# Substitutions in a minibinder against MT2245

The starting design is a 94-residue minibinder that rests its second and third helices against the NlpC/P60 domain of MT2245, a probable endopeptidase from Mycobacterium tuberculosis.

Target sequence: GGDRTAVVQAALTQVGAPYAWGGAAPGGFDCSGLVMWAFQQAGIALPHSSQALAHGGQPVALSDLQPGDVLTFYSDASHAGIYIGDGLMVHSSTYGVPVRVVPMDSSGPIYDARRY

Starting design: DEKKLEEFKKLEKKIYEELKKQLKEIPEKNPGETLASQLRIFLELNKEFEEEYFKKIREELSEELAKEAEKNYNRLMAEVVKDFIQEFLKKQNQ

Folding the sequences together gives this model.
Amino acid sequence: GGDRTAVVQAALTQVGAPYAWGGAAPGGFDCSGLVMWAFQQAGIALPHSSQALAHGGQPVALSDLQPGDVLTFYSDASHAGIYIGDGLMVHSSTYGVPVRVVPMDSSGPIYDARRY
Amino acid sequence: DEKKLEEFKKLEKKIYEELKKQLKEIPEKNPGETLASQLRIFLELNKEFEEEYFKKIREELSEELAKEAEKNYNRLMAEVVKDFIQEFLKKQNQ
């Protein structure tokens, strides 16, 4: 219930934070680091790995997405973000681009959606 | 050149201020919408605009400055959206 709201709000407080390879705390995040950190604020421990995130939790059909669900991308699940509703996600994409809100279909093909 | 760079900086400042103004007006024009829905409306309204802005820079100033504009636009948008989210969350806690 309220845990997913806390995840979404935590991730949104980090909009503007820089991308940092290996980062998982305010001041710098990679893609899975933002996801891991946001869930940690709601007391949920997740791995710092987009591939691991893509295979944990419960599978979610794209038609059933709810805010707080984890999206992973590309055939190798090499990127991750947090769905925030209305077809949008928050993610930390790559060096030189800050954490930002984007349409979920703007990052490439979706690998899977997971609910934790 | 220096004149093209000066014009570019002037245009970027105008774009930043316009983005702030547009986003600030979204809640008033769309009462009762969620944060995500308000951000979706904002992003949709600006989709064609940003493409036209980059094209204008490319054609009127330079390809190099257009690439710089694209890079800077992500930062400017993130700053505008960050401030909006912070205000939204602050109001939710009142």

On binder helix 2, Ala36, Leu39, Arg40 and Leu43 cover target Ile84, Gly85, Asp86, Leu88 and Val101. Helix 3 runs from target Arg100 and Pro98 past Val15 and Leu12 to Gln9. Every structure and effect described here is computed, not measured.

Each mutant is built on and compared with the current lead, initially the starting design.

## 1. R40N

Q: Binder Arg40 lies against target Asp86 and Leu88. Is R40N predicted to raise, lower or preserve binding?

A: Lower it sharply, so Arg40 stays. Asn40 touches target Leu88 but no longer Asp86. A short, neutral side chain probably suits this acidic spot less well than a long, positive one.

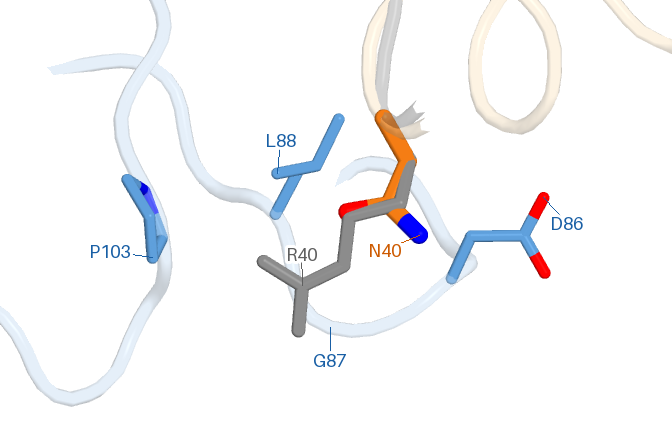
R40N near target Asp86 and Leu88, with the old side chain gray, the new one orange and target residues blue. The close-ups each come from a single predicted structure, whose polar contacts are dashed; some don't hold up in repeat predictions, and the text doesn't count them.

## 2. A36W/S37H

Q: Binder Ala36 sits against target Ile84 and Gly85, while binder Ser37 grazes target Asp86. What happens to predicted binding with A36W/S37H?

A: It goes down, and neither substitution is kept. Trp36 reaches target Leu12, Ile84, Asp86 and Leu88 and adds hydrogen bonds, while His37 stays peripheral. However, binder Arg40 and Leu43 both lose target Leu88, suggesting that the large ring displaces its neighbours.

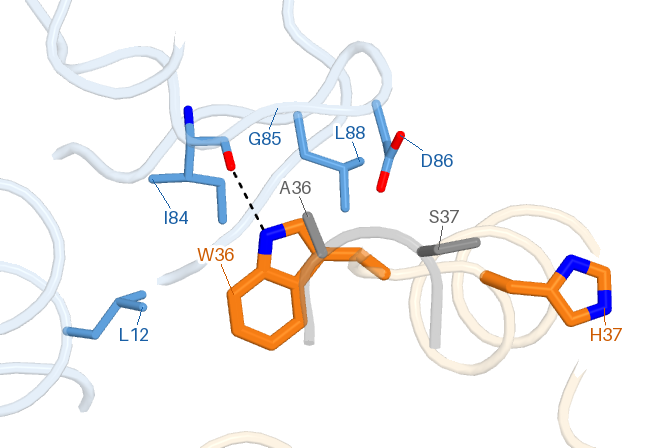
A36W/S37H near target Leu12, Ile84, Asp86 and Leu88.

## 3. R40K/L89Y

Q: Binder Arg40 meets target Asp86 and Leu88, and binder Leu89 meets target Gln9. In which direction does R40K/L89Y push modelled binding?

A: It stays about level, and the current lead stands. Both new side chains keep their predecessors' partners. Lysine plausibly replaces arginine because it too is long and positive.

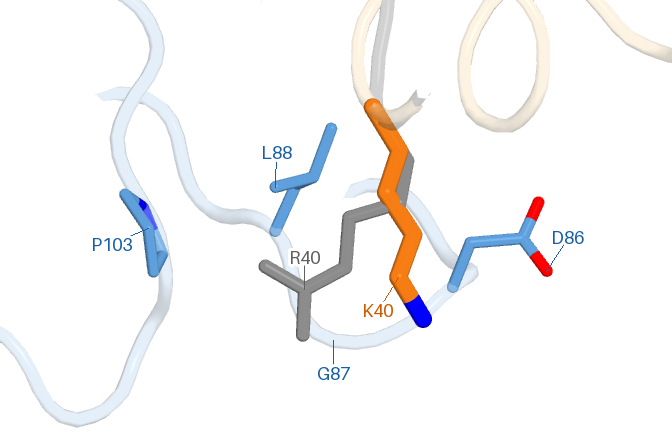
R40K beside target Asp86 and Leu88.

## 4. A36Y/N74F

Q: Binder Ala36 touches target Ile84 and Gly85, and binder Asn74 hydrogen-bonds to target Arg100. Does A36Y/N74F give better predicted affinity than the current lead?

A: No, far poorer, and the pair is dropped. Tyr36 contacts target Val8, Leu12 and Ile84, and Phe74 lies against target Val97 and Arg100. Binder Leu39 and Ile85 lose their hydrophobic contacts. Bulk at position 36 may again unsettle the fit, though neither substitution is tested alone.

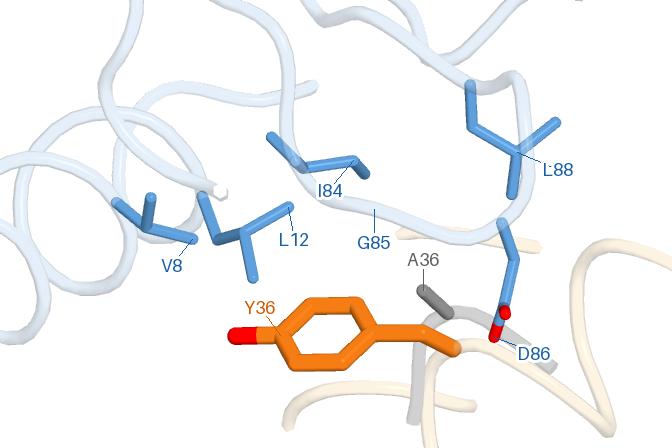
A36Y near target Val8, Leu12 and Ile84.

## 5. L39Y/N74T

Q: Binder Leu39 rests on target Val101, and binder Asn74 bonds to target Arg100. Is L39Y/N74T expected to favour binding?

A: No, it is strongly unfavourable and is not kept. The mutant cannot be placed reliably on the target, so contacts offer no explanation. Tyrosine may be too large for the leucine's place, but Thr74 could also contribute.

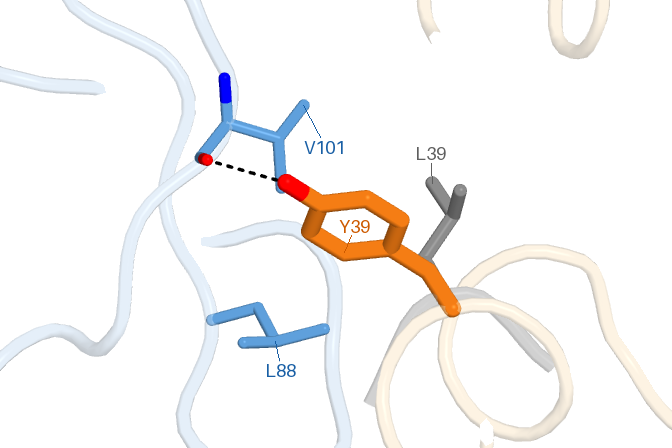
L39Y with target Leu88 and Val101.

## 6. L11E/A78T

Q: Binder Leu11, on helix 1, has no consistent target partner, while binder Ala78 touches target Pro98. Does L11E/A78T weaken or strengthen the predicted grip?

A: Neither appreciably, so the current lead stays. Glu11 remains off the interface and Thr78 keeps target Pro98, suggesting room for a modest side chain. Binder Asn74 loses its hydrogen bond to target Arg100 at little apparent cost.

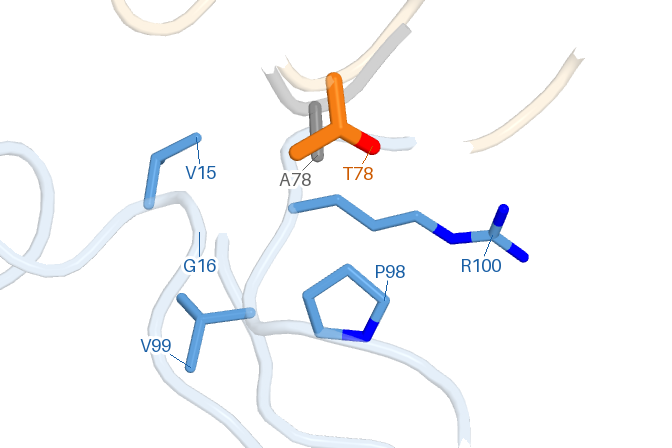
A78T near target Val15, Pro98 and Arg100.

## 7. R40Y

Q: Consider R40Y, which replaces the binder arginine next to target Asp86 and Leu88 with an aromatic residue. Does it raise, lower or preserve computed binding?

A: It lowers it greatly, and Arg40 stays. No dependable bound arrangement emerges. As with asparagine, the missing positive charge is a plausible cause, and a rigid ring may also fit poorly.

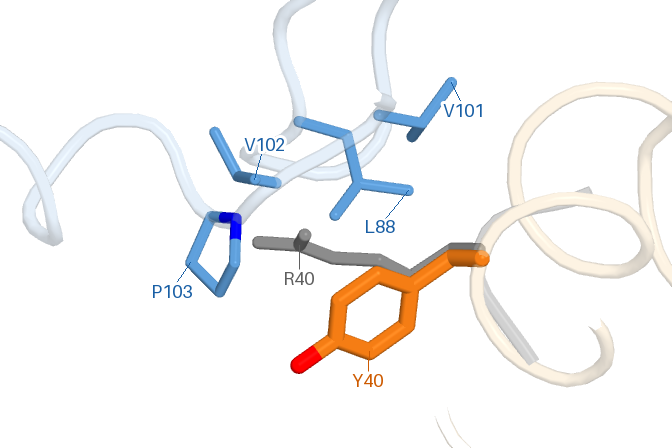
R40Y near target Leu88, Val101 and Pro103, with the old binder laid onto the new pose.

## 8. L43I/I85M

Q: Binder Leu43 contacts target Leu88, and binder Ile85 contacts target Leu12 and Val15. What happens to predicted binding with L43I/I85M?

A: It falls steeply, and both are discarded. Ile43 adds target Val101 and Pro103, and Met85 keeps the old partners. Yet binder Ala36, Leu39 and Ala78 lose target Ile84, Val101 and Pro98, respectively. Both substitutions remain hydrophobic, so shape probably matters at one or both sites.

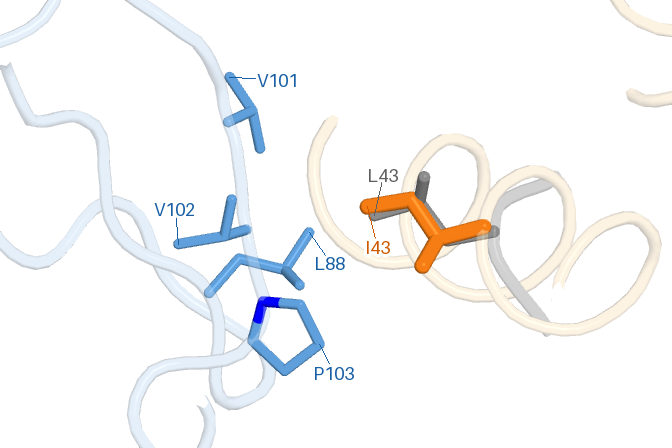
L43I near target Leu88, Val101 and Pro103.

## 9. A78M/I85L

Q: Binder Ala78 sits on target Pro98, and binder Ile85 on target Leu12 and Val15. Which way does A78M/I85L push modelled binding?

A: Far downward, so the current lead holds. Met78 only skims target Gly16 and Pro98, Leu85 retains both partners, and binder Leu39 loses target Val101. Methionine may be too long here, or position 85 may need isoleucine's branching.

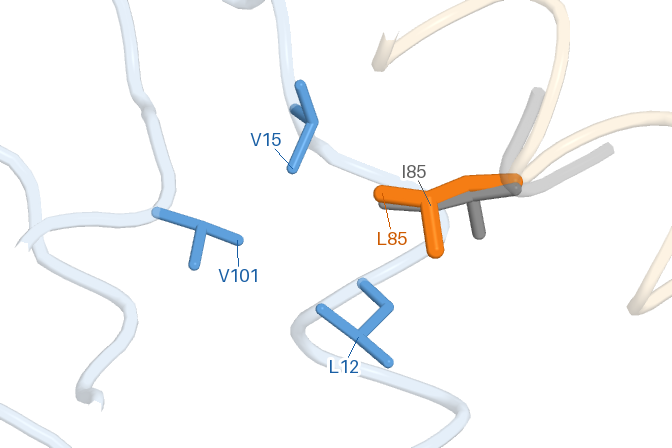
I85L near target Leu12, Val15 and Val101.

## 10. N74Y/K82R

Q: Binder Asn74 hydrogen-bonds to target Arg100, and binder Lys82 leans on target Val15. Does N74Y/K82R give better predicted affinity than the current lead?

A: Yes, and this mutant becomes the current lead. Tyr74 lies against target Val97 and Arg100, while Arg82 keeps target Val15. Binder Lys71 and Arg75 gain target Gly96 and Pro98, respectively.

The ring probably covers this surface better than asparagine, although Arg82 may share the credit. Phe74 has the same partners in mutant 4, where Tyr36 may mask any benefit.

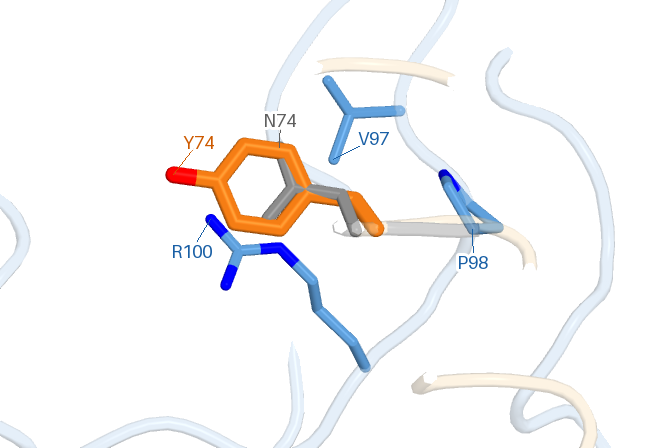
N74Y beside target Val97, Pro98 and Arg100.

## 11. Y74L/A78D

Q: Binder Tyr74 covers target Val97 and Arg100, and binder Ala78 meets target Pro98. Is Y74L/A78D expected to favour binding?

A: No, it is unfavourable, and neither is kept. Asp78 retains target Pro98 and forms a salt bridge with target Arg100, which Leu74 hardly reaches. Binder Lys71 and Arg75 lose their contacts with the target loop. The new charge pair apparently cannot make up for the lost packing.

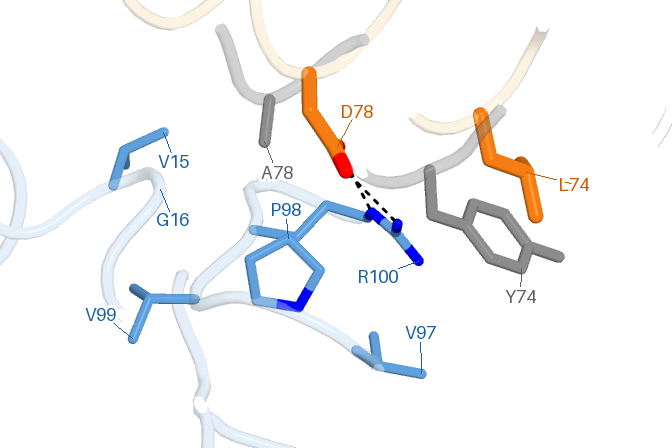
Y74L/A78D near target Val97, Pro98 and Arg100.

## 12. L89F

Q: Binder Leu89, late in helix 3, touches target Gln9. Does L89F weaken or strengthen the predicted grip?

A: It strengthens it slightly, and Phe89 joins the current lead. The ring keeps target Gln9 and also reaches target Leu12, probably burying a little more hydrophobic surface.

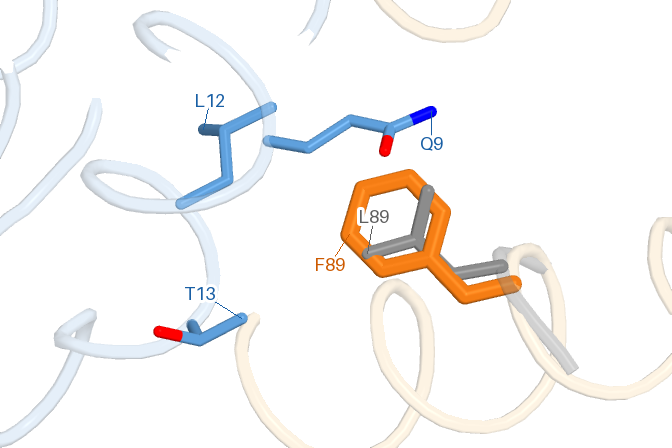
L89F beside target Gln9, Leu12 and Thr13.

## 13. P27G/K71N

Q: Binder Pro27, on helix 1, makes no lasting target contact, while binder Lys71 touches target Gly96. Does P27G/K71N raise, lower or preserve computed binding?

A: It raises it slightly, and both are carried forward. Gly27 stays off the interface and Asn71 keeps target Gly96. Elsewhere, target Asp86 gains contact with binder Ala36, a hydrogen bond with binder Thr34 and another, through its backbone, with binder Arg40. Removing proline might let helix 2 settle differently, but the cause is unresolved.

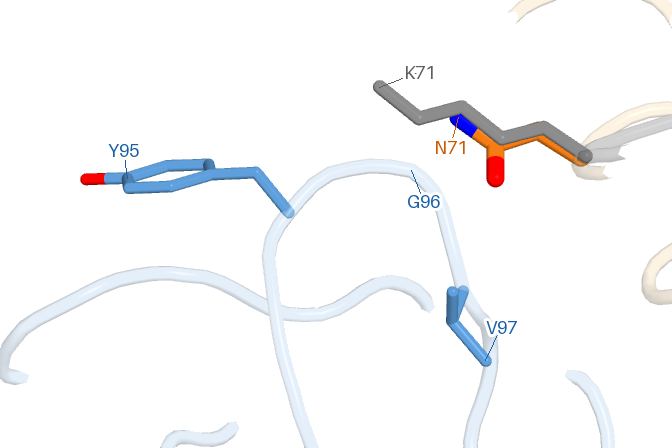
K71N near target Tyr95, Gly96 and Val97.

## 14. L39S/L43V

Q: Binder Leu39 and Leu43 both contact target Val101, and the latter also meets target Leu88. What happens to predicted binding with L39S/L43V?

A: It drops sharply, so both leucines stay. The binder's position becomes too uncertain to assign contacts. Shortening both side chains and making one polar probably strips away a central hydrophobic patch.

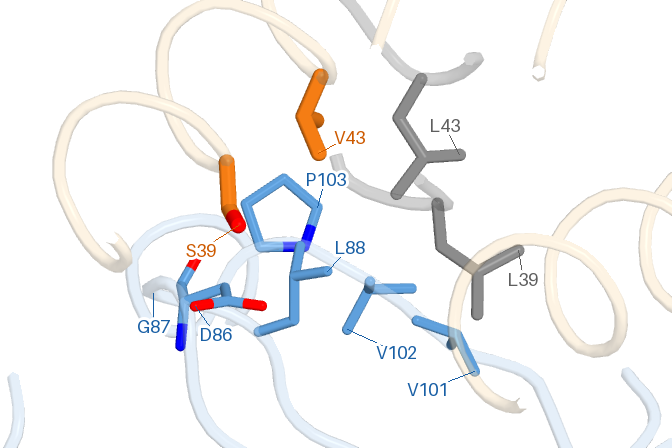
L39S/L43V with target Leu88, Val101 and Pro103.

## 15. R40T/Q92T

Q: Binder Arg40 touches target Leu88 and hydrogen-bonds to the backbone of target Asp86, while binder Gln92 just brushes target Gln9. Which way does R40T/Q92T push modelled binding?

A: Downward, and the current lead stands. Thr40 keeps the backbone bond but loses target Leu88, Thr92 has no stable partner, and binder Thr34 loses its bond to target Asp86. Reduced length and charge at position 40 would fit the earlier results, though Q92T may contribute.

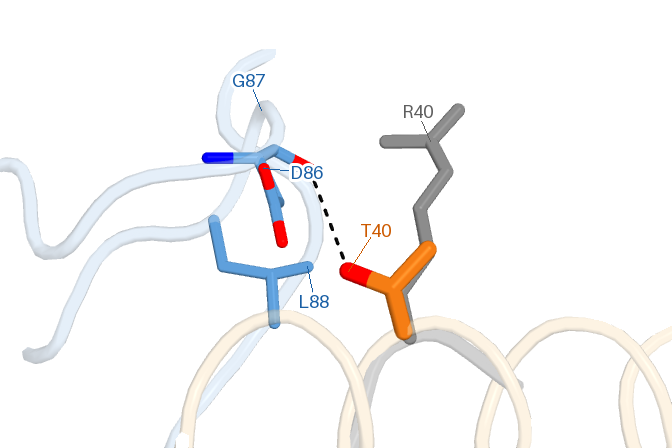
R40T beside target Asp86, Gly87 and Leu88.

## What this target wants

The best design is mutant 13, which carries P27G/K71N/N74Y/K82R/L89F. It is predicted to bind far better than the start, with a confidently modelled interface.

Final design: DEKKLEEFKKLEKKIYEELKKQLKEIGEKNPGETLASQLRIFLELNKEFEEEYFKKIREELSEELAKEAENNYYRLMAEVVRDFIQEFFKKQNQ

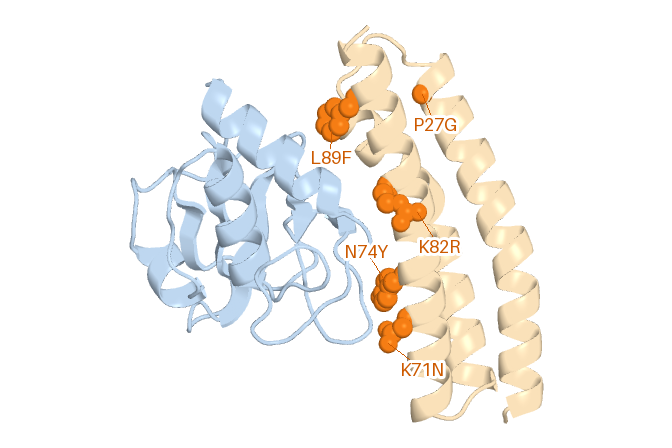
The final complex, with the target pale blue, the binder pale orange and side chains that differ from the start as orange spheres.

On binder helix 2, the predictions favour a small residue at 36 against target Ile84 and Gly85, and leucines at 39 and 43 over target Val101 and Leu88. Position 40 does best with a long, positive side chain beside target Asp86.

On helix 3, they favour tyrosine at 74 against target Val97 and Arg100, tested together with arginine at 82 against target Val15. They also favour a small residue at 78 facing target Pro98, isoleucine at 85 over target Leu12 and Val15, and phenylalanine at 89 reaching target Gln9 and Leu12.

The predictions disfavour neutral replacements at binder position 40. With less certainty, because these substitutions come in pairs, they also argue against large rings at 36, long or acidic residues at 78, and reshaping the side chains at 39, 43 and 85.